Variants of an antibody Fv against the Abi-like protein of Pedobacter nyackensis

The target was the Abi-like protein from Pedobacter nyackensis, in the sequence used here: MCFELLTIGEMSHLYRGLKNNSDKKRIADFFELHPTVFTSWLHTLTYVRNICAHHSRLWNRDLAIEPELLIKPKGNWITTRYENNKRVFYFLCVLRYLLNRANPNNTMQTKIENLFLKYPTIPIKFLGIPSDGNGNLLNWKLEKIWQ

The starting binder was an antibody Fv, with heavy chain HC and light chain LC, each numbered sequentially: VH: QVQLVQSGAEVKKPGSSVKVSCKASGYTILQGKMHWVRQAPGQGLEWIGYILPYNGDTEYNQKFKDKATITADESTNTAYMELSSLRSEDTAVYYCARNGFGLDYWGQGTLVTVSS VL: DIQMTQSPSTLSASVGDRVTITCSASSSIEVVHWYQQKPGKAPKLLIYTNDYLQSGVPARFSGSGSGTEFTLTISSLQPDDFATYYCHQDDSSTATFGQGTKVEVK

The predicted pose of the binder on its target:
């Protein structure tokens, strides 16, 4: 995971350095994002890479940065309005959305599931998964982005 | 192409109120927080508060909690800040700024002058 | 609230000088941003998230630091760089700016 984030960090730097707005738009369009959202999400990946490289905690806290919200998604996304964009769950959705365009056969859902099967005493809610309209933890695996 | 355009300068009497607008273009204000920052003449930058228009959440610097009210209108892509019970000490330039890892886009500023 | 203290408050420098501005936080923080402001204009973001250069900002600007100490460096001061500089922190609930550093002609 951290090795892939190092590659994304290099792409974030290159994308910000592009002088041609048309090129910025074409790249963001491949990921089905507006350029401002894509810029934000690439930097979020870079931030998380730095947390991982320093062995700092990702879960059960608000992160210091706020990836932009995706309001009118062109691809599969979370349909609930319970998103907390400062928690690691939102970041996992960001990463999945990008990976679904770059590597549609990614196994990210399975890897997350297996982690919590291996450590069943760790509450999954500490990722920051939002509650549904009834106060229950959202069944994140039923969201289209995770299918 | 992101742009924030604020309403024009205001001259107000003590005790009145003023509502400053900040119209965004090139993105939707629902994407993130909109902050308000003031700068009194010859002084530094002072954070007032923010709104997250997506869900209406606000947060205020304690100094401004009874002075400022921040709102937004999704349909016009515009954020607002109202200052109440104006005093001469409220004379300042007021900026809106969007949060996109730092305050990456700023409005041009709105001068509010409070004098009798 | 986390207080941000800039040093120095005023700095006299010549074109070509290496300029260093320091920002100290009252407690440990993860992220600092830096802004430049010229008279009569809105602030402009220079450095975000400690050491990332905003688009369109010259490479002579750089940021560094962690914990409670953060630094903005201008490697070779240019005439366009005489301005006031602010650090800014934005934790989960509140934001604060440093008091500013005015860089002026020696």
């Amino acid at each position: 995971m951290c090795f892939e984030l190092l590659t994304i960090g290099e792409m974030s730097h290159l994308y910000r350095g592009l002088k041609n707005n048309s090129d910025k738009k074409r790249i963001a369009d491949f990921f089905e994002l507006h350029p401002t959202v894509f810029t934000s999400w690439l930097h979020t990946l870079t931030y998380v890479r730095n947390i991982c490289a320093h062995h700092s905690r990702l879960w059960n806290r608000d992160l210091a940065i706020e990836p932009e919200l995706l309001i009118k998604p062109k691809g599969n996304w979370i349909t609930t309005r319970y998103e907390n964009n400062k928690r690691v769950f939102y970041f996992l959705c960001v990463l999945r959305y990008l990976l679904n365009r770059a590597n549609p056969n990614n196994t990210m859902q399975t890897k997350i599931e297996n982690l919590f099967l291996k450590y069943p005493t760790i509450p999954i809610k500490f990722l920051g998964i939002p509650s549904d309209g009834n106060g229950n933890l959202l069944n994140w695996k039923l969201e289209k982005i995770w299918q | 192409q992101v742009q924030l355009v604020q309403s024009g300068a205001e001259v107000k009497k003590p005790g009145s109120s003023v509502k400053v607008s900040c119209k965004a273009s090139g993105y939707t204000i629902l994407q993130g927080k909109m902050h308000w920052v003031r700068q009194a003449p010859g002084q530094g930058l002072e954070w007032i508060g923010y709104i997250l228009p997506y869900n209406g959440d606000t947060e205020y610097n304690q100094k401004f909690k009874d002075k400022a009210t921040i709102t937004a209108d999704e349909s016009t892509n515009t954020a607002y800040m109202e200052l109440s019970s104006l005093r001469s000490e409220d004379t300042a330039v007021y900026y809106c700024a969007r949060n996109g890892f730092g305050l990456d886009y700023w409005g041009q500023g709105t001068l509010v002058t409070v004098s009798s | 609230d986390i207080q941000m203290t800039q040093s120095p408050s005023t700095l006299s420098a010549s074109v070509g000088d290496r300029v260093t501005i320091t920002c100290s936080a009252s407690s440990s923080i993860e992220v600092v941003h830096w802004y430049q402001q010229k008279p009569g204009k809105a602030p402009k973001l220079l450095i975000y998230t400690n050491d990332y250069l905003q688009s369109g900002v010259p490479a002579r600007f750089s940021g560094s630091g962690s914990g409670t100490e953060f630094t903005l460096t201008i490697s070779s001061l240019q005439p366009d760089d005489f301005a006031t500089y602010y650090c800014h922190q934005d934790d989960s609930s509140t934001a604060t700016f440093g008091q500013g550093t005015k860089v002026e002609v020696k």

Every structure and every verdict on binding below was computed from a modelled interface; none was measured.

1. The first variant carried two mutations, HC Phe101Leu in CDR-H3 and LC Tyr48Arg in the light-chain framework. In the starting design, Phe101 packed against Ser40, His43, Thr44, Ile65 and Glu66 of the target, while Tyr48 hydrogen-bonded to target Arg16 and lay against Arg16 and His43. It was through this pair of mutations that the binder was modified, and its predicted affinity for the target fell steeply. The starting design remained the current lead. The variant could not be placed reliably on the target, so its new contacts cannot be read. A likely contributor was the arginine at LC 48, which would set a second positive charge near target Arg16.

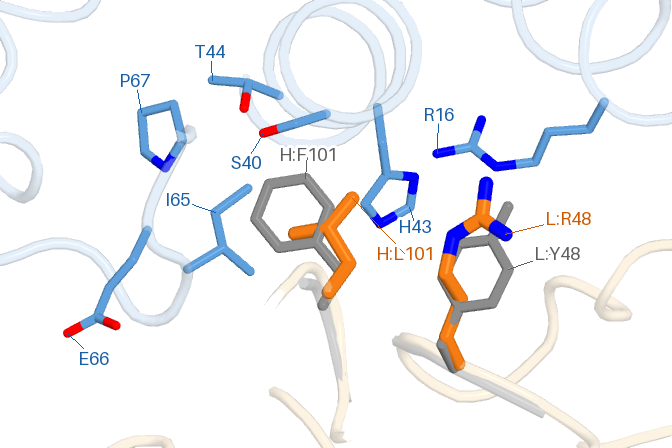
Close-up of HC Phe101Leu and LC Tyr48Arg, laid onto the earlier design's pose, with the old side chains in gray, the new ones in orange and target residues, including Arg16, His43 and Ile65, in blue. The close-ups each come from a single predicted structure, whose polar contacts are dashed; only those that persist from model to model count as bonds in the text.

2. Two mutations in CDR-H3 came next, HC Arg98His and HC Phe101Tyr. Arg98 formed a salt bridge with target Glu68, and Phe101 made the broad contact already described. Scored the double variant; the predicted verdict was strongly detrimental, and the current lead stood. Again the model gave no dependable placement. Histidine is largely uncharged at neutral pH, so a weakened attraction to Glu68 may have contributed, but the cost of the added tyrosine hydroxyl cannot be separated from it.

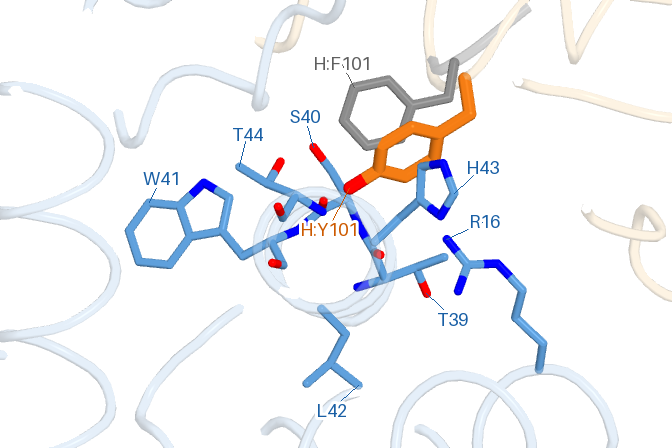
Close-up of HC Phe101Tyr, laid onto the earlier design's pose, with target residues including Ser40, His43 and Thr44.

3. HC Phe101His was then paired with LC Asp90Ser in CDR-L3. Phe101 still held its contacts with Ser40, His43, Thr44, Ile65 and Glu66 of the target, whereas Asp90 only grazed target Ala64. In our computational screen, the pair was predicted to weaken binding severely, and the current lead was retained. His101 kept only Ser40 and His43, and Ser90 still made only marginal contact with Ala64. HC Glu74 gained a salt bridge with target Arg81, and LC Val31 and Thr49 reached target Ile65. Against these gains, HC Gln31 lost its hydrogen bond to target Thr36, LC Tyr52 its packing on target Thr46, and HC Asn99 its hydrogen bond to target Glu66. The last of these losses may have mattered, since it left a charged target residue without a polar partner.

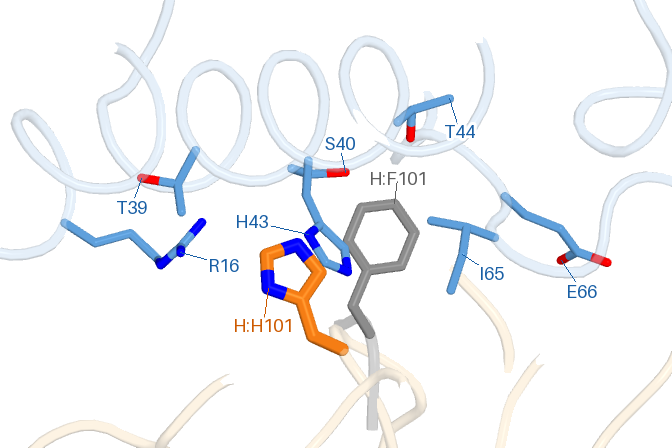
Close-up of HC Phe101His, with target residues including Ser40, His43, Ile65 and Glu66.

4. A single mutation followed in CDR-L3, LC Asp91Gln. Asp91 made only slight contact with target Lys86. It was through LC Asp91Gln that the binder was modified, and its predicted affinity for the target rose. This variant became the current lead, and Gln91 was carried forward. Gln91 packed against target Ala64, and its backbone hydrogen-bonded to Lys86, although HC Phe101 lost its contact with target Glu66. Glutamine, being uncharged, probably suited the small nonpolar surface of Ala64 better than aspartate did.

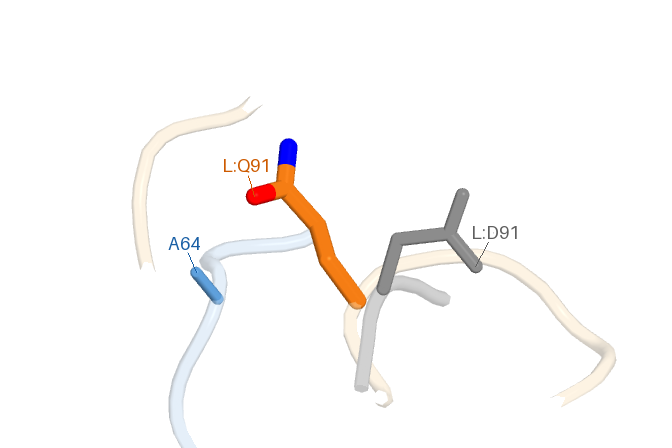
Close-up of LC Asp91Gln, with target residue Ala64.

5. HC Tyr54Asp in CDR-H2 and HC Asn99His in CDR-H3 were tried together. Tyr54 packed against Leu69, Ile71 and Arg81 of the target, with its backbone hydrogen-bonded to Arg81; Asn99 hydrogen-bonded to target Glu66. Scored this double variant; the predicted verdict was strongly detrimental, and the current lead was unchanged. No trustworthy placement emerged from which to read new contacts. Aspartate lacks the aromatic surface that tyrosine offered to Leu69 and Ile71, which may explain part of the loss, though the histidine was not tested separately.

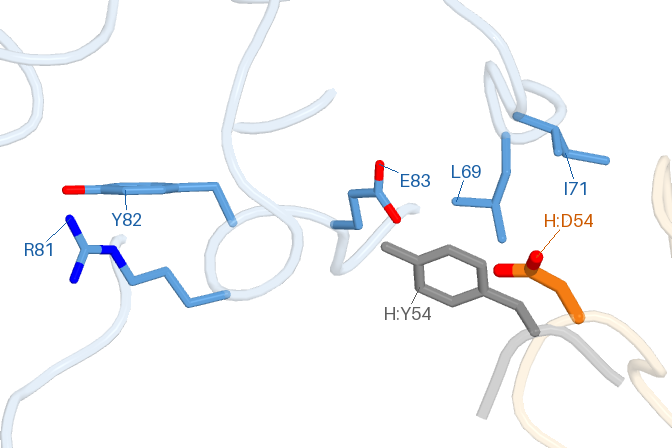
Close-up of HC Tyr54Asp, with target residues including Leu69, Ile71 and Arg81.

6. HC Asn99Gly altered CDR-H3 alone, at the residue whose hydrogen bond reached target Glu66. In our computational screen, HC Asn99Gly was predicted to weaken binding, and the current lead was kept. Gly99 made no lasting contact with the target. Glycine has no side chain with which to replace asparagine's polar group, and the loss of the bond to Glu66 is the likely reason.

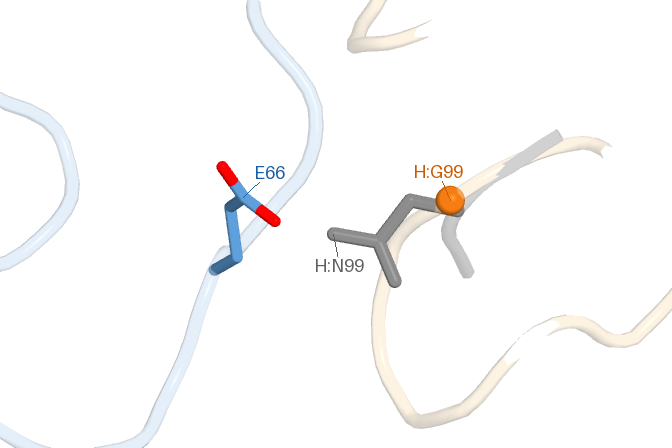
Close-up of HC Asn99Gly, with target residue Glu66.

7. The next variant combined HC Lys33Arg in CDR-H1 with LC Asp90Asn in CDR-L3. Lys33 packed against target Glu66 and formed a salt bridge with it, while Asp90 made only marginal contact with target Lys86. It was through these two mutations that the binder was modified, and its predicted affinity for the target rose. Both were carried forward in the new current lead. Arg33 kept the salt bridge and the packing on Glu66, and added packing on Lys86 and hydrogen bonds to Asn84 and Asn85. Asn90 made only slight contacts. Elsewhere, HC Leu52 now packed on target Leu69, HC Glu74 paired with target Arg81, and LC Glu30 packed on target Tyr47, while HC Gly26 and Gln31 lost contacts with the 34–37 stretch of the target. Arginine keeps lysine's positive charge and has more hydrogen-bonding capacity, which may account for part of the gain; the share due to Asn90 is unknown.

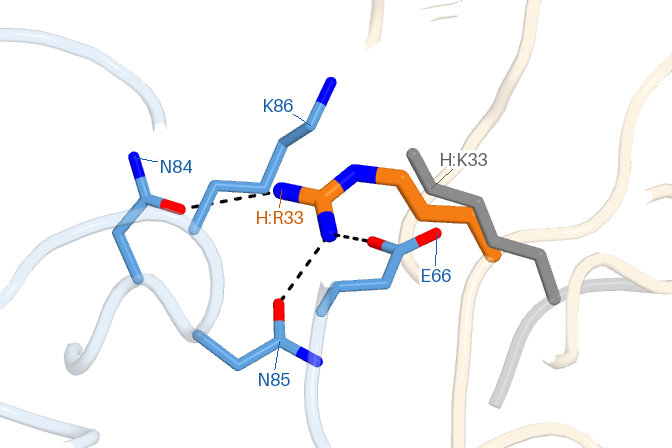
Close-up of HC Lys33Arg, with target residues Glu66, Asn84, Asn85 and Lys86.

8. HC Gly32Asn in CDR-H1 was joined to HC Phe101Thr in CDR-H3. Gly32 had no lasting contact with the target; Phe101 now packed against Ser40, His43 and Ile65. Scored the paired variant; the predicted verdict was beneficial. It became the current lead, with both mutations carried forward. Asn32 only brushed target Glu68, and Thr101 packed against His43 alone. LC Tyr52 gained packing on target Arg16, but HC Gln31 lost its hydrogen bond to Glu68 and LC Tyr48 its hydrogen bond to Arg16. These contacts do not explain the improvement, and neither mutation can be credited separately.

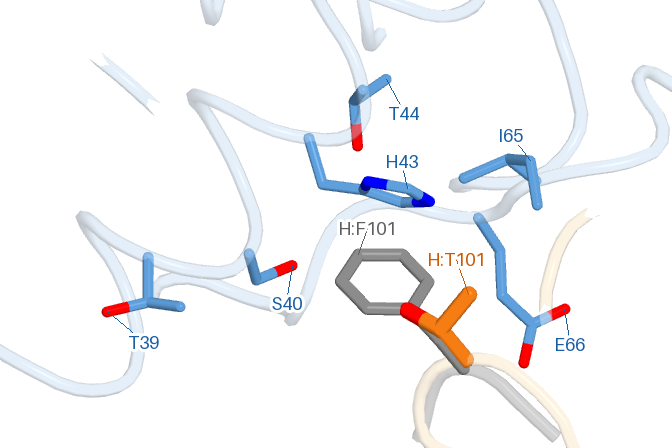
Close-up of HC Phe101Thr, with target residues including Ser40, His43 and Ile65.

9. HC Asn99Asp was combined with LC Tyr52Thr in CDR-L2. Asn99 hydrogen-bonded to target Glu66, and Tyr52 packed against target Arg16 and His43. In our computational screen, this pair was predicted to weaken binding, and the current lead was retained. Asp99 lay close to Glu66, and Thr52 made no lasting contact. HC Gln31 and Asn32 gained hydrogen bonds to target Leu69 (at its backbone) and Glu68, but HC Arg33 no longer packed on Glu66. Repulsion between the negative charges of Asp99 and Glu66 was a probable cost, with the lost tyrosine contact a possible second.

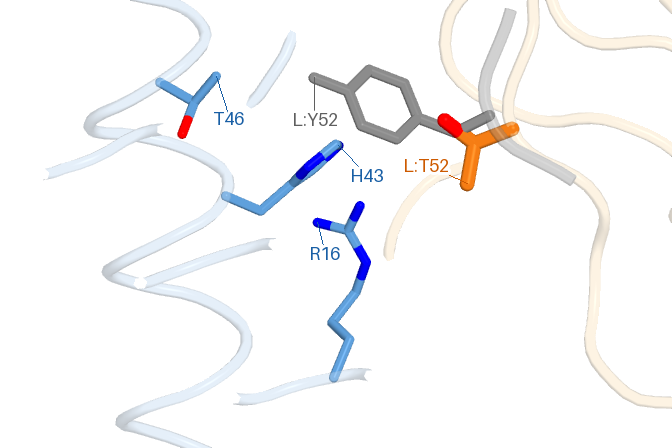
Close-up of LC Tyr52Thr, with target residues Arg16, His43 and Thr46.

10. LC Ile29Val changed a CDR-L1 residue that had no lasting contact with the target. It was through LC Ile29Val that the binder was modified, and its predicted affinity for the target held steady. The current lead was kept. Val29 likewise made no lasting contact, and the exchange of one nonpolar side chain for a slightly smaller one away from the interface would be expected to matter little.

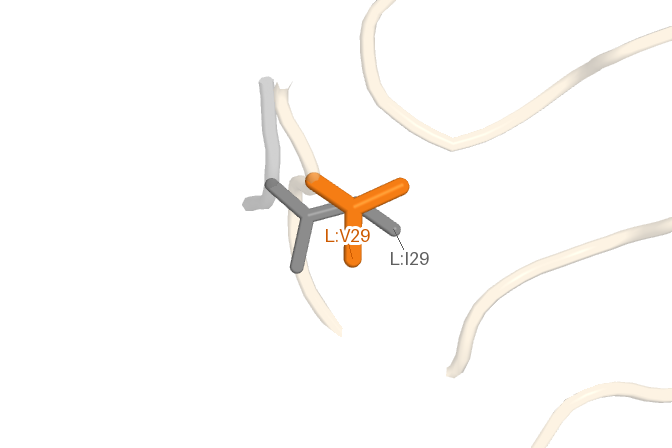
Close-up of LC Ile29Val, with no target residue near enough to be drawn.

11. HC Thr28Asp changed a CDR-H1 position that also lacked lasting target contact. Scored the HC Thr28Asp variant; the predicted verdict was inconsequential, and the current lead stood. Asp28 did pack against target Ile71, but a charged side chain gains little from a nonpolar neighbor, which may be why the new contact brought no predicted benefit.

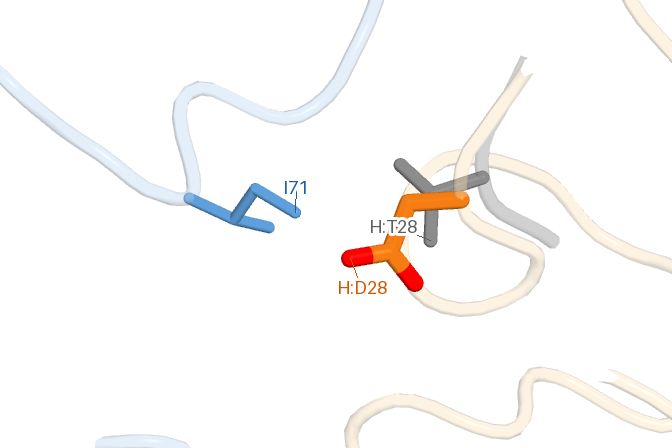
Close-up of HC Thr28Asp, with target residue Ile71.

12. HC Leu52Tyr in CDR-H2 was paired with LC Tyr48Asn in the framework. Leu52 packed against target Leu69, and Tyr48 against target His43. In our computational screen, the pair was predicted to weaken binding, and the current lead remained. Tyr52 kept Leu69 and gained a hydrogen bond to target Asn85, while Asn48 scarcely reached His43. HC Gln31 gained packing on target Ile71 and HC Arg33 a hydrogen bond to target Asn84, but HC Leu30 and Tyr54 both lost their packing on Ile71. The loss of the aromatic contact at LC 48 may have contributed, though the effects of the two mutations remain entangled.

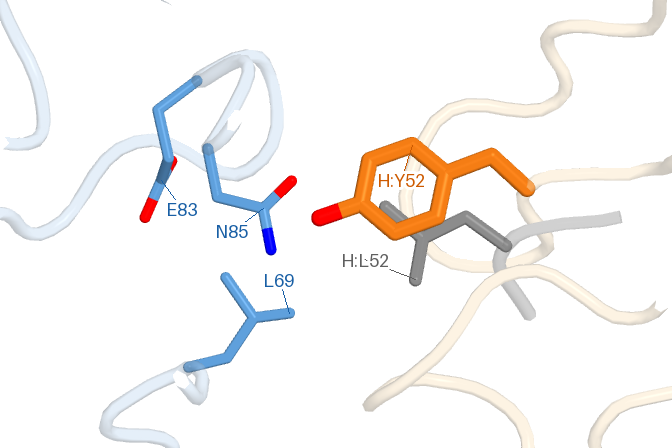
Close-up of HC Leu52Tyr, with target residues Leu69, Glu83 and Asn85.

13. HC Leu52Val was tried with LC Glu30Ser in CDR-L1. Leu52 packed on target Leu69; Glu30 hydrogen-bonded to target Tyr47, packed on Tyr47 and Ile51, and formed a salt bridge with target Arg61. It was through this pair that the binder was modified, and its predicted affinity for the target fell sharply. The current lead was kept. The binder settled in a different pose, with Val52 against Ala64 and Ile65 of the target and Ser30 without lasting contact. Uncharged serine cannot replace glutamate's salt bridge with Arg61, a plausible cause, but the part played by valine is unresolved.

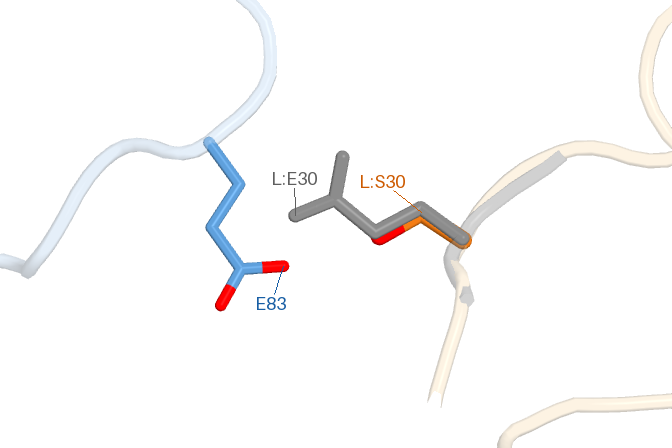
Close-up of LC Glu30Ser, with the old binder laid onto the new pose, and target residue Glu83.

14. HC Gln31Asn in CDR-H1 and HC Asn55Asp in CDR-H2 formed the next pair. Gln31 packed against target Glu68, and the Asn55 side chain hydrogen-bonded to the backbone of target Glu83. Scored the double variant; the predicted verdict was strongly detrimental, and the current lead was unchanged. Asn31 shared a backbone-to-backbone hydrogen bond with target Leu69, Asp55 made only slight contact with Glu83, and LC Tyr48 regained its hydrogen bond to target Arg16. The negative charge of Asp55 beside Glu83 was probably unfavorable, although the shorter Asn31 may also have contributed.

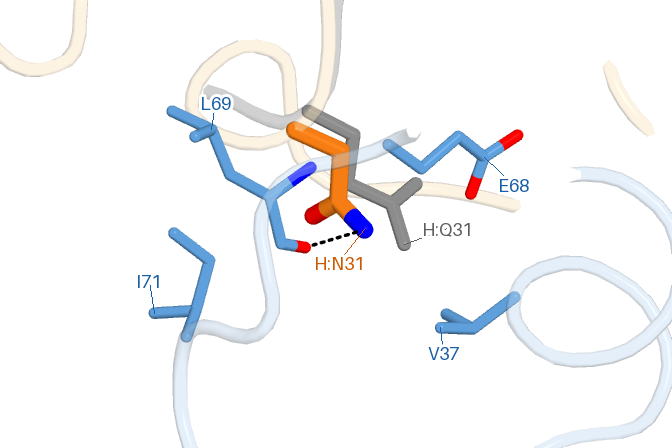
Close-up of HC Gln31Asn, with target residues Val37, Glu68, Leu69 and Ile71.

15. HC Thr101Pro returned to CDR-H3, where Thr101 packed against target His43. In our computational screen, HC Thr101Pro was predicted to leave binding unchanged, and the current lead was retained. Pro101 kept the packing on His43, and HC Arg33 gained a hydrogen bond to target Asn84. The preserved contact with His43 fits the level result.

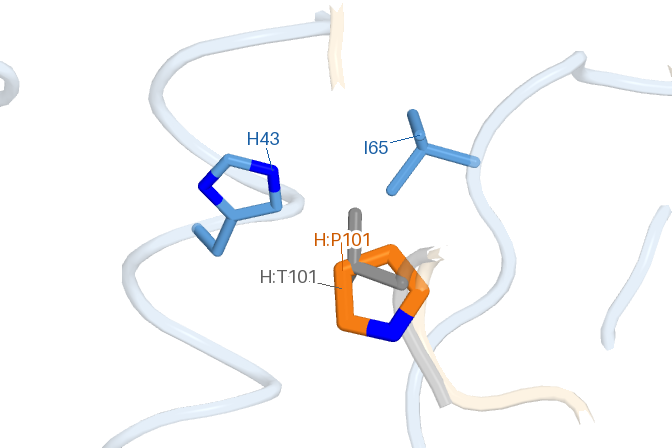
Close-up of HC Thr101Pro, with target residues His43 and Ile65.

16. LC Gln54His altered a CDR-L2 residue without lasting target contact. It was through LC Gln54His that the binder was modified, and its predicted affinity for the target held steady, so the current lead stayed in place. His54 made no lasting contact either, which suggests that this position lies outside the working interface.

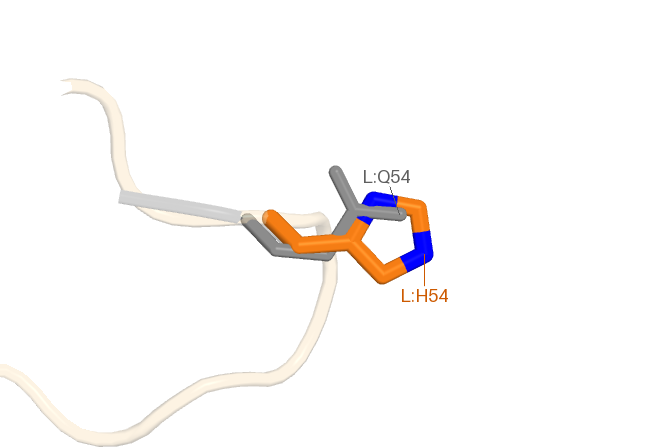
Close-up of LC Gln54His, with no target residue near enough to be drawn.

17. LC Glu30Lys was combined with LC Tyr48Ile. Glu30 held its hydrogen bond to target Tyr47, its packing on Tyr47 and Ile51, and its salt bridge with target Arg61; Tyr48 packed on target His43. Scored the double variant; the predicted verdict was strongly detrimental, and the current lead was not replaced. The binder could not be placed with confidence. Lysine would put a positive charge where glutamate had faced Arg61, a likely source of repulsion, while the contribution of Ile48 remains unknown.

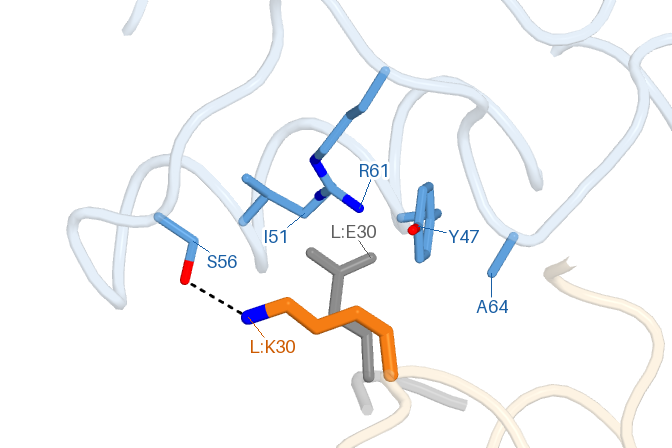
Close-up of LC Glu30Lys, with target residues including Tyr47, Ile51 and Arg61.

The overall best was therefore the lead established with HC Gly32Asn and HC Phe101Thr, which also carried HC Lys33Arg, LC Asp90Asn and LC Asp91Gln. It was predicted to bind far better than the starting design.

Final design: VH: QVQLVQSGAEVKKPGSSVKVSCKASGYTILQNRMHWVRQAPGQGLEWIGYILPYNGDTEYNQKFKDKATITADESTNTAYMELSSLRSEDTAVYYCARNGTGLDYWGQGTLVTVSS VL: DIQMTQSPSTLSASVGDRVTITCSASSSIEVVHWYQQKPGKAPKLLIYTNDYLQSGVPARFSGSGSGTEFTLTISSLQPDDFATYYCHQNQSSTATFGQGTKVEVK

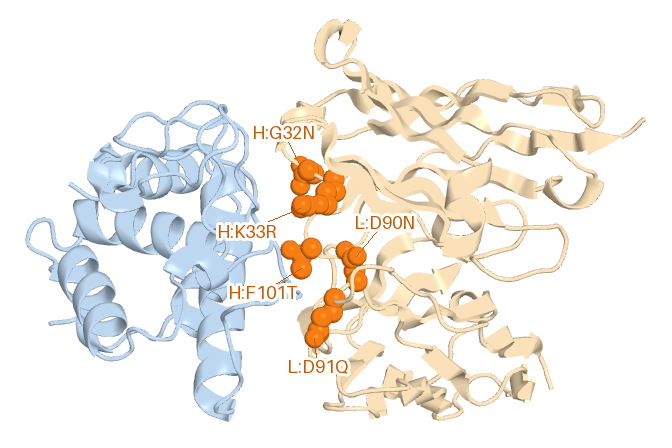
The whole final complex, with the target in pale blue, the binder in pale orange and the side chains that differ from the start as orange spheres.

Taken together, the predictions favor a binder that answers the target's charges with opposite charges or neutral polar groups. At HC 33, a positive side chain facing Glu66 is favored, and arginine was accepted in place of lysine, though only alongside LC Asp90Asn. At HC 99, asparagine is favored for its hydrogen bond to Glu66: glycine alone was predicted to be worse, and aspartate and histidine also fared badly in pairs. At LC 30, glutamate suits Tyr47 and Arg61, and neither serine nor lysine replaced it successfully, each with a partner mutation. At HC 55, a neutral asparagine beside Glu83 appears safer than aspartate.

The nonpolar patch of Leu69 and Ile71 favors HC Leu30, Leu52 and Tyr54; changes at 52 and 54 were predicted to be harmful, but always in pairs. Around His43, the aromatic residues LC Tyr48 and Tyr52 are worth keeping, with the same reservation. LC Gln91, tested alone, is favored over aspartate beside Ala64. HC 101 is less easily reduced to a rule: leucine, tyrosine and histidine failed in pairs, threonine succeeded in a pair, and proline matched threonine. A compact side chain touching His43 is thus acceptable there, but small size alone does not guarantee success. LC 29, LC 54 and HC 28 tolerated the single changes tried and offer little leverage. Above all, the predictions advise against negative charge near Glu66 or Glu83 and positive charge near Arg16 or Arg61.